Designing a minibinder for a Caulobacter response regulator receiver protein

A tyrosine stands out at this site on the target, a response regulator receiver protein from Caulobacter. It lies on a helix rich in proline and alanine, one turn from a lysine, and it offers both a ring to pack against and a hydroxyl for hydrogen bonding.

Target sequence: MSQAPPVRAPRVLVLDQDAAVRQALCFSLGLEGYGVEPFGDAESFVNRLQAGGVDAVIIGHAPPAIAGPPMAKAARYAGDDIAILMTATHPAADLRRAARRDGVSLIEKPLMGDALPQALEAALRGVVDAQRPGLDR

Starting binder, 70 residues: MSEEEESVRLVMEIFELLEKLAARMRPGDEDRIREIKRMAFTTLRLLFLPPEIRIRSLIDFRDYLRRQVR

Folding the sequences together gives this model.
């Protein structure tokens, strides 16, 4: 374990159809030290994923405009080391089961207090610790 | 079921087929891994097609992949 490389701000993509949510997350997560890039549509989000250099994604599940599961798959195929979070209002049981199966951190809207920043930090830490038995909760 | 819902179901079915193809790969086959990733993003590109050709294109690609799986 040699000298640690220079630390850079984690790059976080935010996909949400609501401009107010995108602006609020850019501001609040920016204060936490994240490099946030907002997206209002799925195609621009997928194009950005393919360019690489992404550490985490936050996907606002809101069908039909944004279908979260395909976007979570896009992130998974873009990189094994990308932390995947999804937000949803009243997520159905099958969405919750799919998130658990696919290693997606699901956060229920409305986004209260520090829930999303804490989930993001935990998800990023979980990617680093992926080889540990019984993965940290 | 709406066209959007059907398109998403087809995309997720295609991802399941891609997972089956990936399971057949030998560990460390980087060329095959890159090919699977390319097909995954092709699937997403098909989801973004105009509605009048989207479902047909997704069905055609799913059927192609079904033949590759068996």
């Amino acid at each position: 374990m040699s000298q640690a490389p220079p630390v850079r701000a984690p790059r976080v993509l935010v996909l949400d159809q609501d401009a107010a949510v995108r602006q609020a997350l850019c501001f609040s997560l920016g204060l936490e030290g994240y490099g946030v890039e907002p997206f209002g549509d799925a195609e621009s989000f997928v194009n950005r994923l393919q360019a690489g250099g992404v550490d985490a994604v936050i996907i606002g599940h809101a069908p039909p405009a944004i279908a979260g599961p395909p976007m979570a798959k896009a992130a998974r195929y873009a990189g094994d080391d990308i932390a995947i979070l999804m937000t949803a209002t009243h997520p159905a049981a099958d969405l919750r089961r799919a998130a658990r199966r696919d290693g997606v951190s699901l956060i229920e809207k409305p986004l209260m207090g520090d829930a999303l920043p804490q989930a993001l930090e935990a998800a990023l830490r979980g990617v680093v610790d992926a080889q540990r038995p019984g993965l940290d909760r | 079921m709406s066209e959007e819902e059907e398109s998403v179901r087809l995309v997720m079915e295609i991802f399941e087929l891609l997972e089956k193809l990936a399971a057949r790969m030998r560990p460390g086959d980087e060329d095959r891994i890159r090919e699977i990733k390319r097909m995954a993003f092709t699937t997403l590109r098909l989801l973004f097609l105009p509605p009048e050709i989207r479902i047909r294109s997704l069905i055609d690609f799913r059927d192609y992949l079904r033949r590759q799986v068996r």

The binder presents two helices. On the first, E4, V8, V11 and M12 lie along the target stretch from P64 to K73, F15 rests against target K73 and Y77, and E19 forms a salt bridge with K73. On the second, A40, F41, L44, R45 and F48 reach from target Y77 across to the neighbouring target helix, which bears A42, E43, V46 and Q50.

All structures and binding changes here come from a computational model that judges predicted interfaces, and none is measured. Each step is compared with the parent sequence, the best design up to that point. Edits always refer to binder residues.

Step 1. M12V, on the first helix, is predicted to be strongly deleterious. Methionine lies across target P69, P70 and K73, whereas the valine variant cannot be placed reliably on the target. A short, branched side chain probably fails to span this surface, and valine also suits a helix less well. M12 stays.

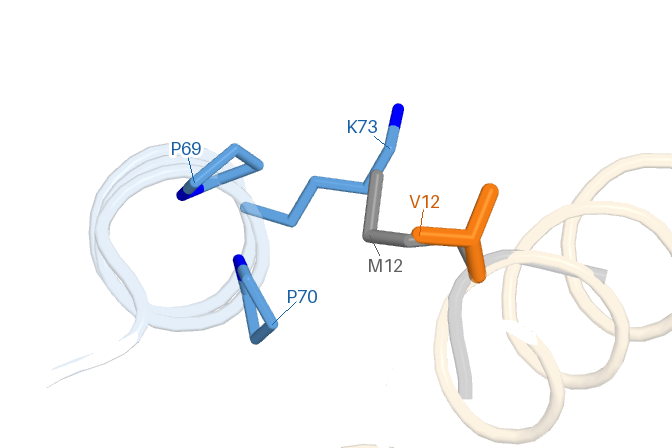
M12V beside target P69, P70 and K73, with the old side chain in gray, the new one in orange and target residues in blue. The close-ups each come from a single predicted structure, whose polar contacts are dashed; the description keeps to bonds found in a majority of the models.

Step 2. With F48M, on the second helix, predicted affinity falls steeply. The phenyl ring covers target A42, E43 and V46, and without it the model finds no convincing complex. Methionine is hydrophobic too, so this patch seems to ask for the breadth and rigidity of a ring. The edit is dropped.

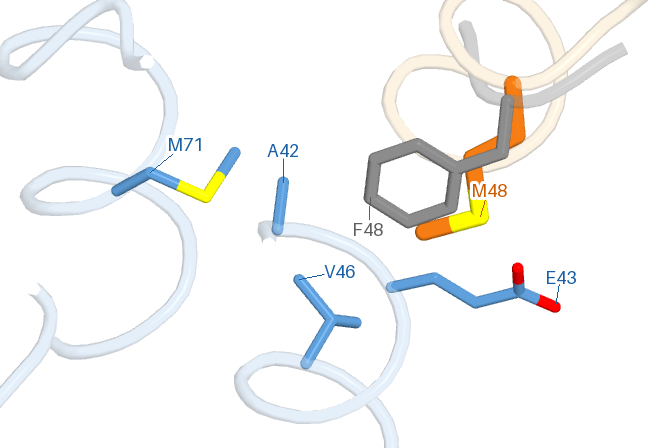
F48M with target A42, E43, V46 and M71.

Step 3. A40M, on the second helix, is predicted to be neutral. Both side chains touch target Y77. Elsewhere, binder F15 gains contact with target P70 and binder E19 hydrogen-bonds to Y77, without net benefit. There appears to be room for a longer, flexible side chain, but the parent sequence keeps alanine.

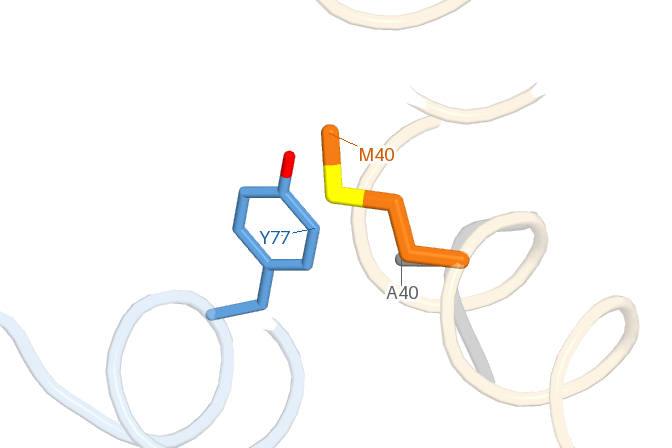
A40M next to target Y77.

Step 4. R45I makes the design much less likely to bind, by the model. From the second helix, arginine hydrogen-bonds to target N47 and Q50. An isoleucine side chain cannot do so, and the variant has no dependable binding mode. Losing those polar links may be the cause, and R45 is retained.

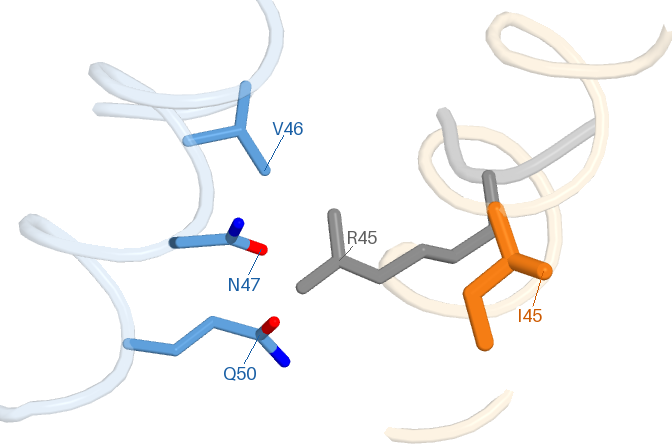
R45I laid onto the parent's pose, near target V46, N47 and Q50.

Step 5. F41I leaves predicted affinity about where it was. This second-helix phenylalanine touches target V46, Q50, A74, Y77 and A78, while isoleucine reaches only Q50. Binder L44 also loses target P70, and binder R45 loses its hydrogen bond to Q50. The contacts do not explain why so much can go at so little cost. The parent sequence is unchanged.

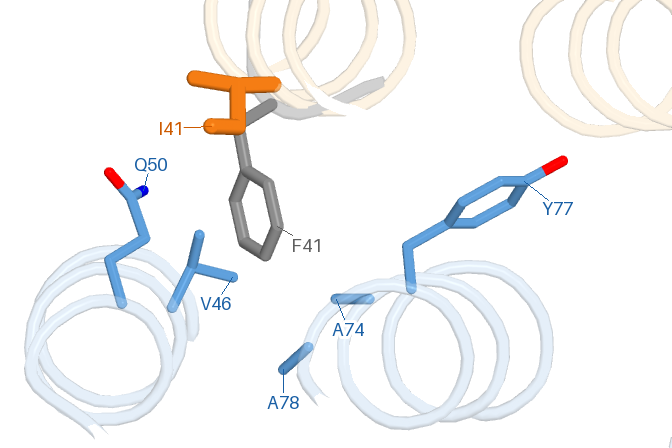
F41I among target V46, Q50, A74, Y77 and A78.

Step 6. Together, F15W, E19L and A40F are predicted to bind far worse. In the parent sequence these positions surround target K73 and Y77, but the variant yields no trustworthy arrangement. Two enlarged side chains could crowd the tyrosine, and leucine cannot keep the salt bridge to K73. The effects cannot be separated, and all three edits are discarded.

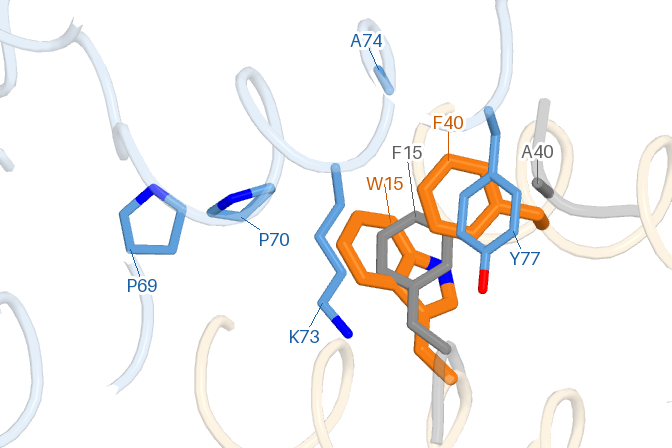
F15W and A40F with target P69, P70, K73, A74 and Y77.

Step 7. R45Y performs about as well as the parent sequence in silico. The binder sits differently, however: in place of arginine's hydrogen bonds to target N47 and Q50, tyrosine lies against target L111 and M112. The tie therefore does not show that tyrosine can do arginine's job at the original site. The edit is not kept.

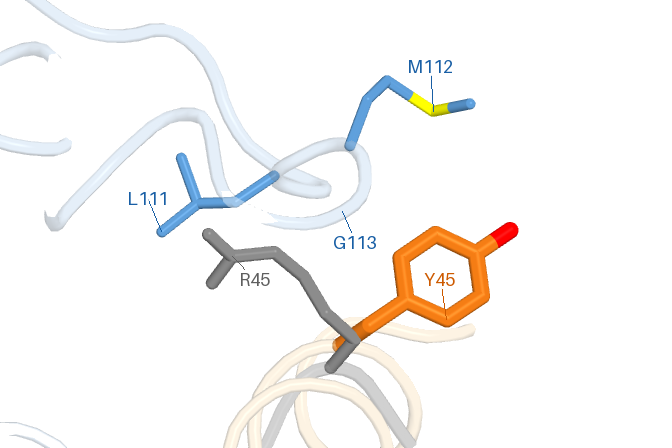
R45Y near target L111, M112 and G113, with the old binder laid onto the new pose.

Step 8. L18I, on the first helix, sharply lowers predicted affinity. Leucine only grazes target Y77, yet with isoleucine the model cannot settle on a placement for the binder. So faint a contact does not account for so large an effect. The parent sequence stands.

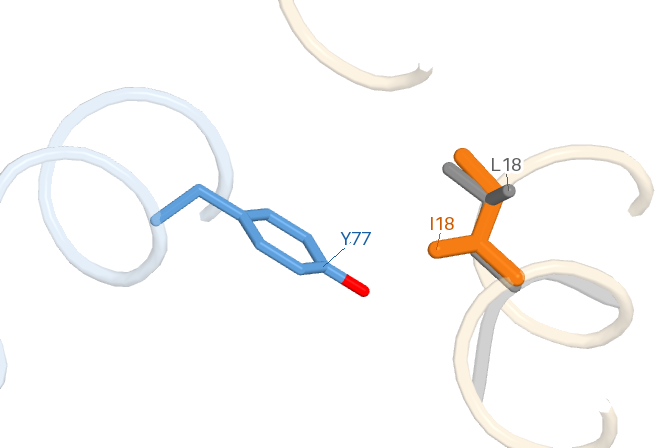
L18I laid onto the parent's pose, beside target Y77.

Step 9. E19D, on the first helix, is predicted to be strongly beneficial. Aspartate preserves the salt bridge with target K73 and adds hydrogen bonding to Y77, including through the backbone. Binder I36 now meets Y77 as well, while binder F41 loses target A74. With the same charge and one methylene less, aspartate plausibly lets the tyrosine nestle closer to both binder helices. The edit is carried forward.

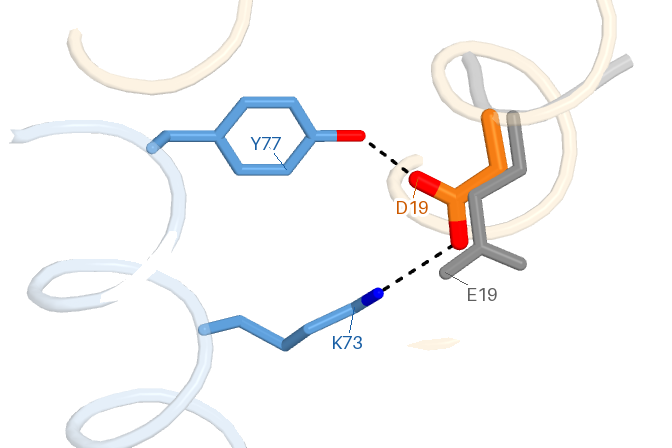
E19D with target K73 and Y77.

Step 10. F48L underperforms the new parent sequence by a wide margin in silico. Leucine still reaches target A42 and E43 but misses V46. Other contacts shift: binder F15, F41 and L44 gain target A74, L49 and M71 respectively, while binder V8 loses A67 and F41 loses Y77. As with methionine, a nonaromatic side chain seems unable to cover this patch as the ring does. F48 remains.

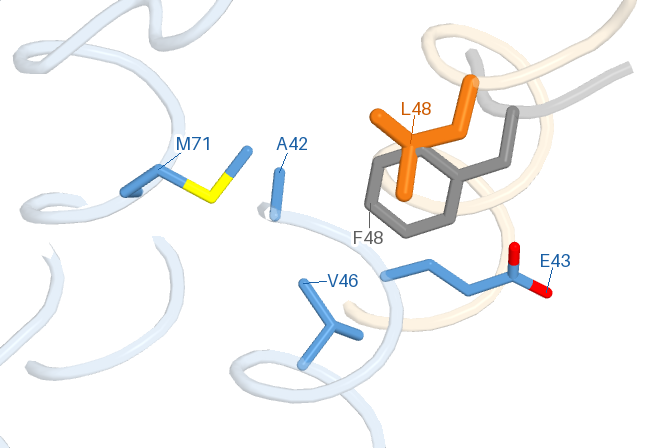
F48L against target A42, E43, V46 and M71.

Step 11. L18I, now made alongside D19, is predicted to bind far better. Where leucine merely brushes target Y77, isoleucine packs against it. Binder F15 adds a backbone hydrogen bond to Y77, and binder K37 bonds to the backbone of target A78. Only E19D distinguishes this background from that of step 8, so aspartate may position the helix where isoleucine's branch can meet the ring. An edit's value can depend on its neighbour. I18 joins the parent sequence.

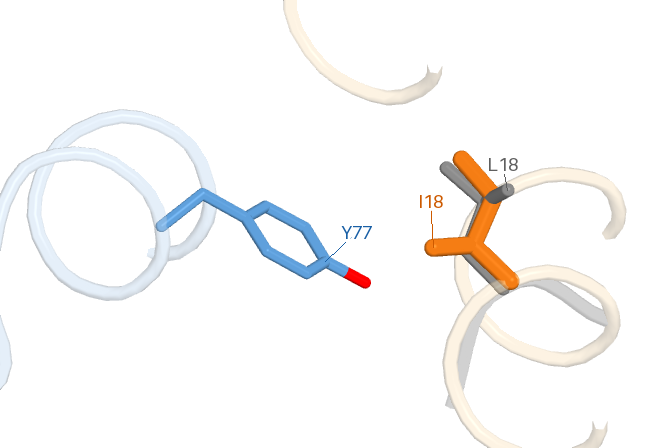
L18I beside target Y77.

Step 12. With M25V, L44M and L47Y, predicted affinity rises. On the second helix, L44 touches target V46 and A74, and methionine extends this to P70 and M71. Y47 rests on M71, which leucine hardly reaches. Loop position 25 makes no lasting target contact in either form. Binder F48 gains M71 and F41 trades Y77 for L49, while V8 loses A67 and F15 loses its backbone bond to Y77. Fuller burial of target M71 is a reasonable explanation, though no single edit can take the credit. All three are kept.

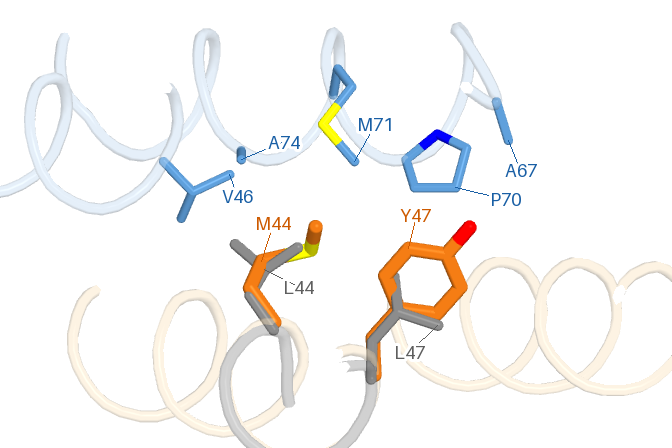
L44M and L47Y with target V46, A67, P70, M71 and A74.

Step 13. The combination of F15D, M44F and R45L is predicted to be highly deleterious, and no credible complex emerges. Aspartate removes the ring that lies on target K73 and Y77, and phenylalanine may be too bulky for methionine's place among target V46, P70, M71 and A74. Binder R45 by now only skims target Q50. Any of the edits could contribute, and none is adopted.

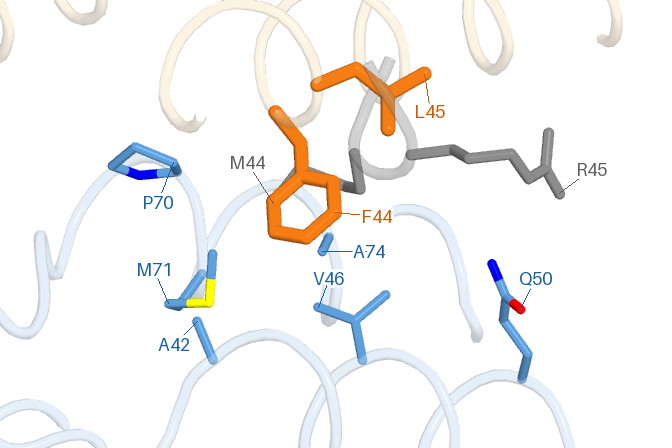
M44F and R45L with target A42, V46, Q50, P70, M71 and A74.

Step 14. F15I, K37E and M44E leave the design far less likely to bind, by the model. Its position on the target becomes uncertain. Isoleucine lacks the flat face that F15 offers target K73 and Y77, and glutamate cannot donate lysine's hydrogen bond to the backbone of target A78. At position 44, a charge would enter a hydrophobic patch. Each is a possible cause, and the set is rejected.

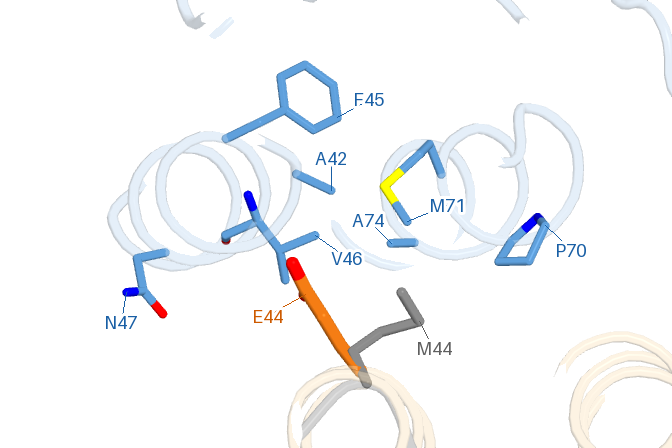
M44E laid onto the parent's pose, with target residues including V46, P70, M71 and A74.

Step 15. F41Q is neutral in the prediction. Phenylalanine contacts target V46, L49, Q50 and A78, and glutamine keeps only Q50. Binder F48 loses target M71, but binder A22 gains Y77 and K37 forms a salt bridge with target D80, which may compensate. Taken with F41I, this suggests that the ring is dispensable despite its broad footprint. With no gain, F41 stays.

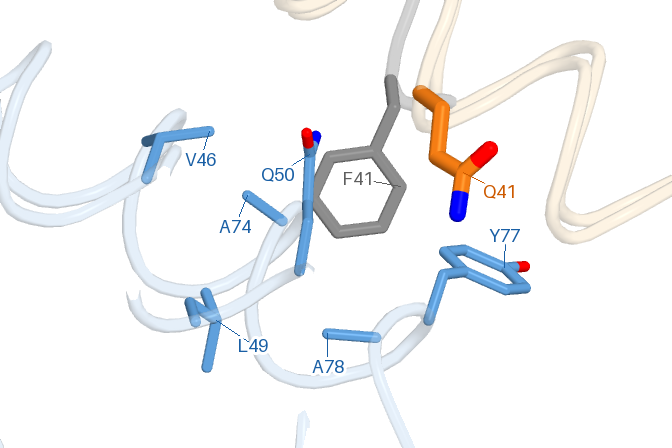
F41Q among target V46, L49, Q50, A74, Y77 and A78.

Step 16. A40E brings a large fall in predicted affinity. Glutamate still touches target Y77, as alanine does, but binder I18 and I36 both lose that ring. Binder M12 loses target K73, while Y47 gains target P70. Since methionine is tolerated here in an earlier background, charge is a likelier problem than length: a carboxylate may disturb the nonpolar packing around Y77. Alanine is retained.

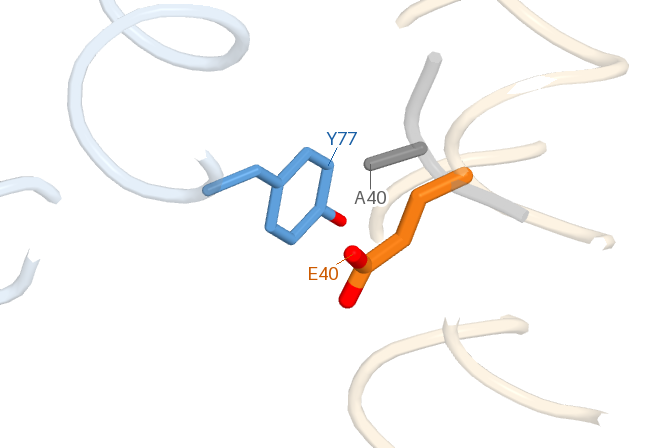
A40E next to target Y77.

Step 17. A40P, M44L and F48Y together greatly underperform in silico. The parent residues contact target Y77, the patch around M71 and the helix bearing V46, while the variant has no well-defined bound position. Proline may distort the second helix, leucine reverses an edit from step 12, and tyrosine adds a hydroxyl at a sensitive position. Their separate costs are unknown, and none is carried forward.

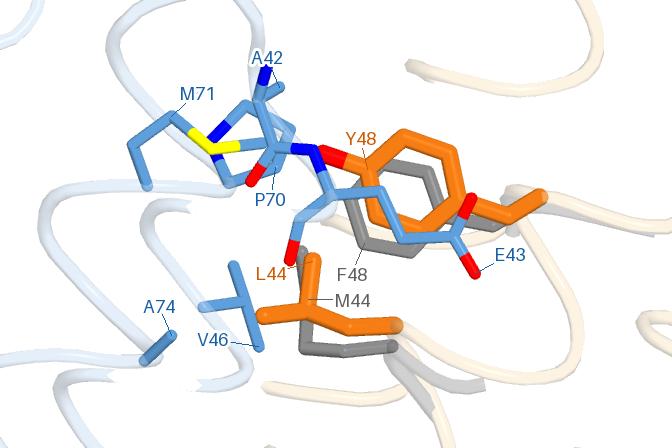
M44L and F48Y laid onto the parent's pose, with target A42, E43, V46, P70, M71 and A74.

The best design overall comes from step 12. It carries L18I, E19D, M25V, L44M and L47Y, has a confidently modelled interface, and is predicted to bind far better than the starting binder.

Final sequence: MSEEEESVRLVMEIFELIDKLAARVRPGDEDRIREIKRMAFTTMRLYFLPPEIRIRSLIDFRDYLRRQVR

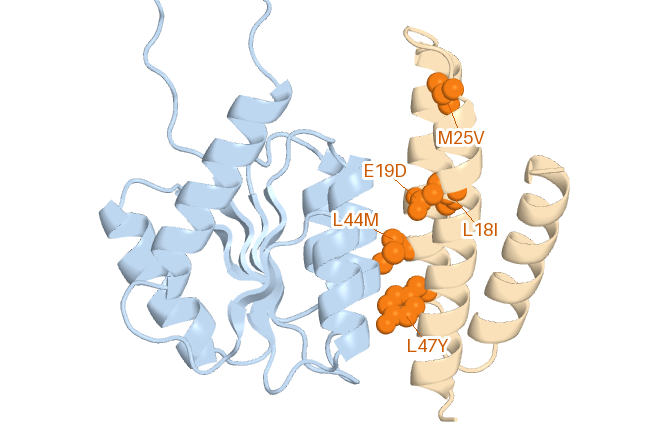
The whole final complex, with the target in pale blue, the binder in pale orange and side chains that differ from the start as orange spheres.

The predictions favor a binder that encloses target Y77. Aspartate at binder position 19 hydrogen-bonds to it while pairing with target K73, and binder F15, I18, I36 and A40 supply nonpolar surroundings. Isoleucine at 18 is favored with D19 and strongly disfavored with E19. Nearby, binder K37 reaches the backbone of target A78.

Across the rest of the site, the predictions favor hydrophobic side chains of particular shapes: a long methionine at binder position 12 over target P69 and P70, and phenylalanine at 48 over target A42, E43 and V46. Binder M44 and Y47 cover target M71, although they are supported only as a group with V25. Position 41 is permissive, accepting isoleucine or glutamine.

By the model, the choices to avoid are valine at 12, leucine or methionine at 48, a negative charge at 40, and isoleucine at 45 where arginine is hydrogen-bonding to the target. Every combination that replaces F15 or M44 also fares poorly in silico, so both are best kept, though neither is tested alone.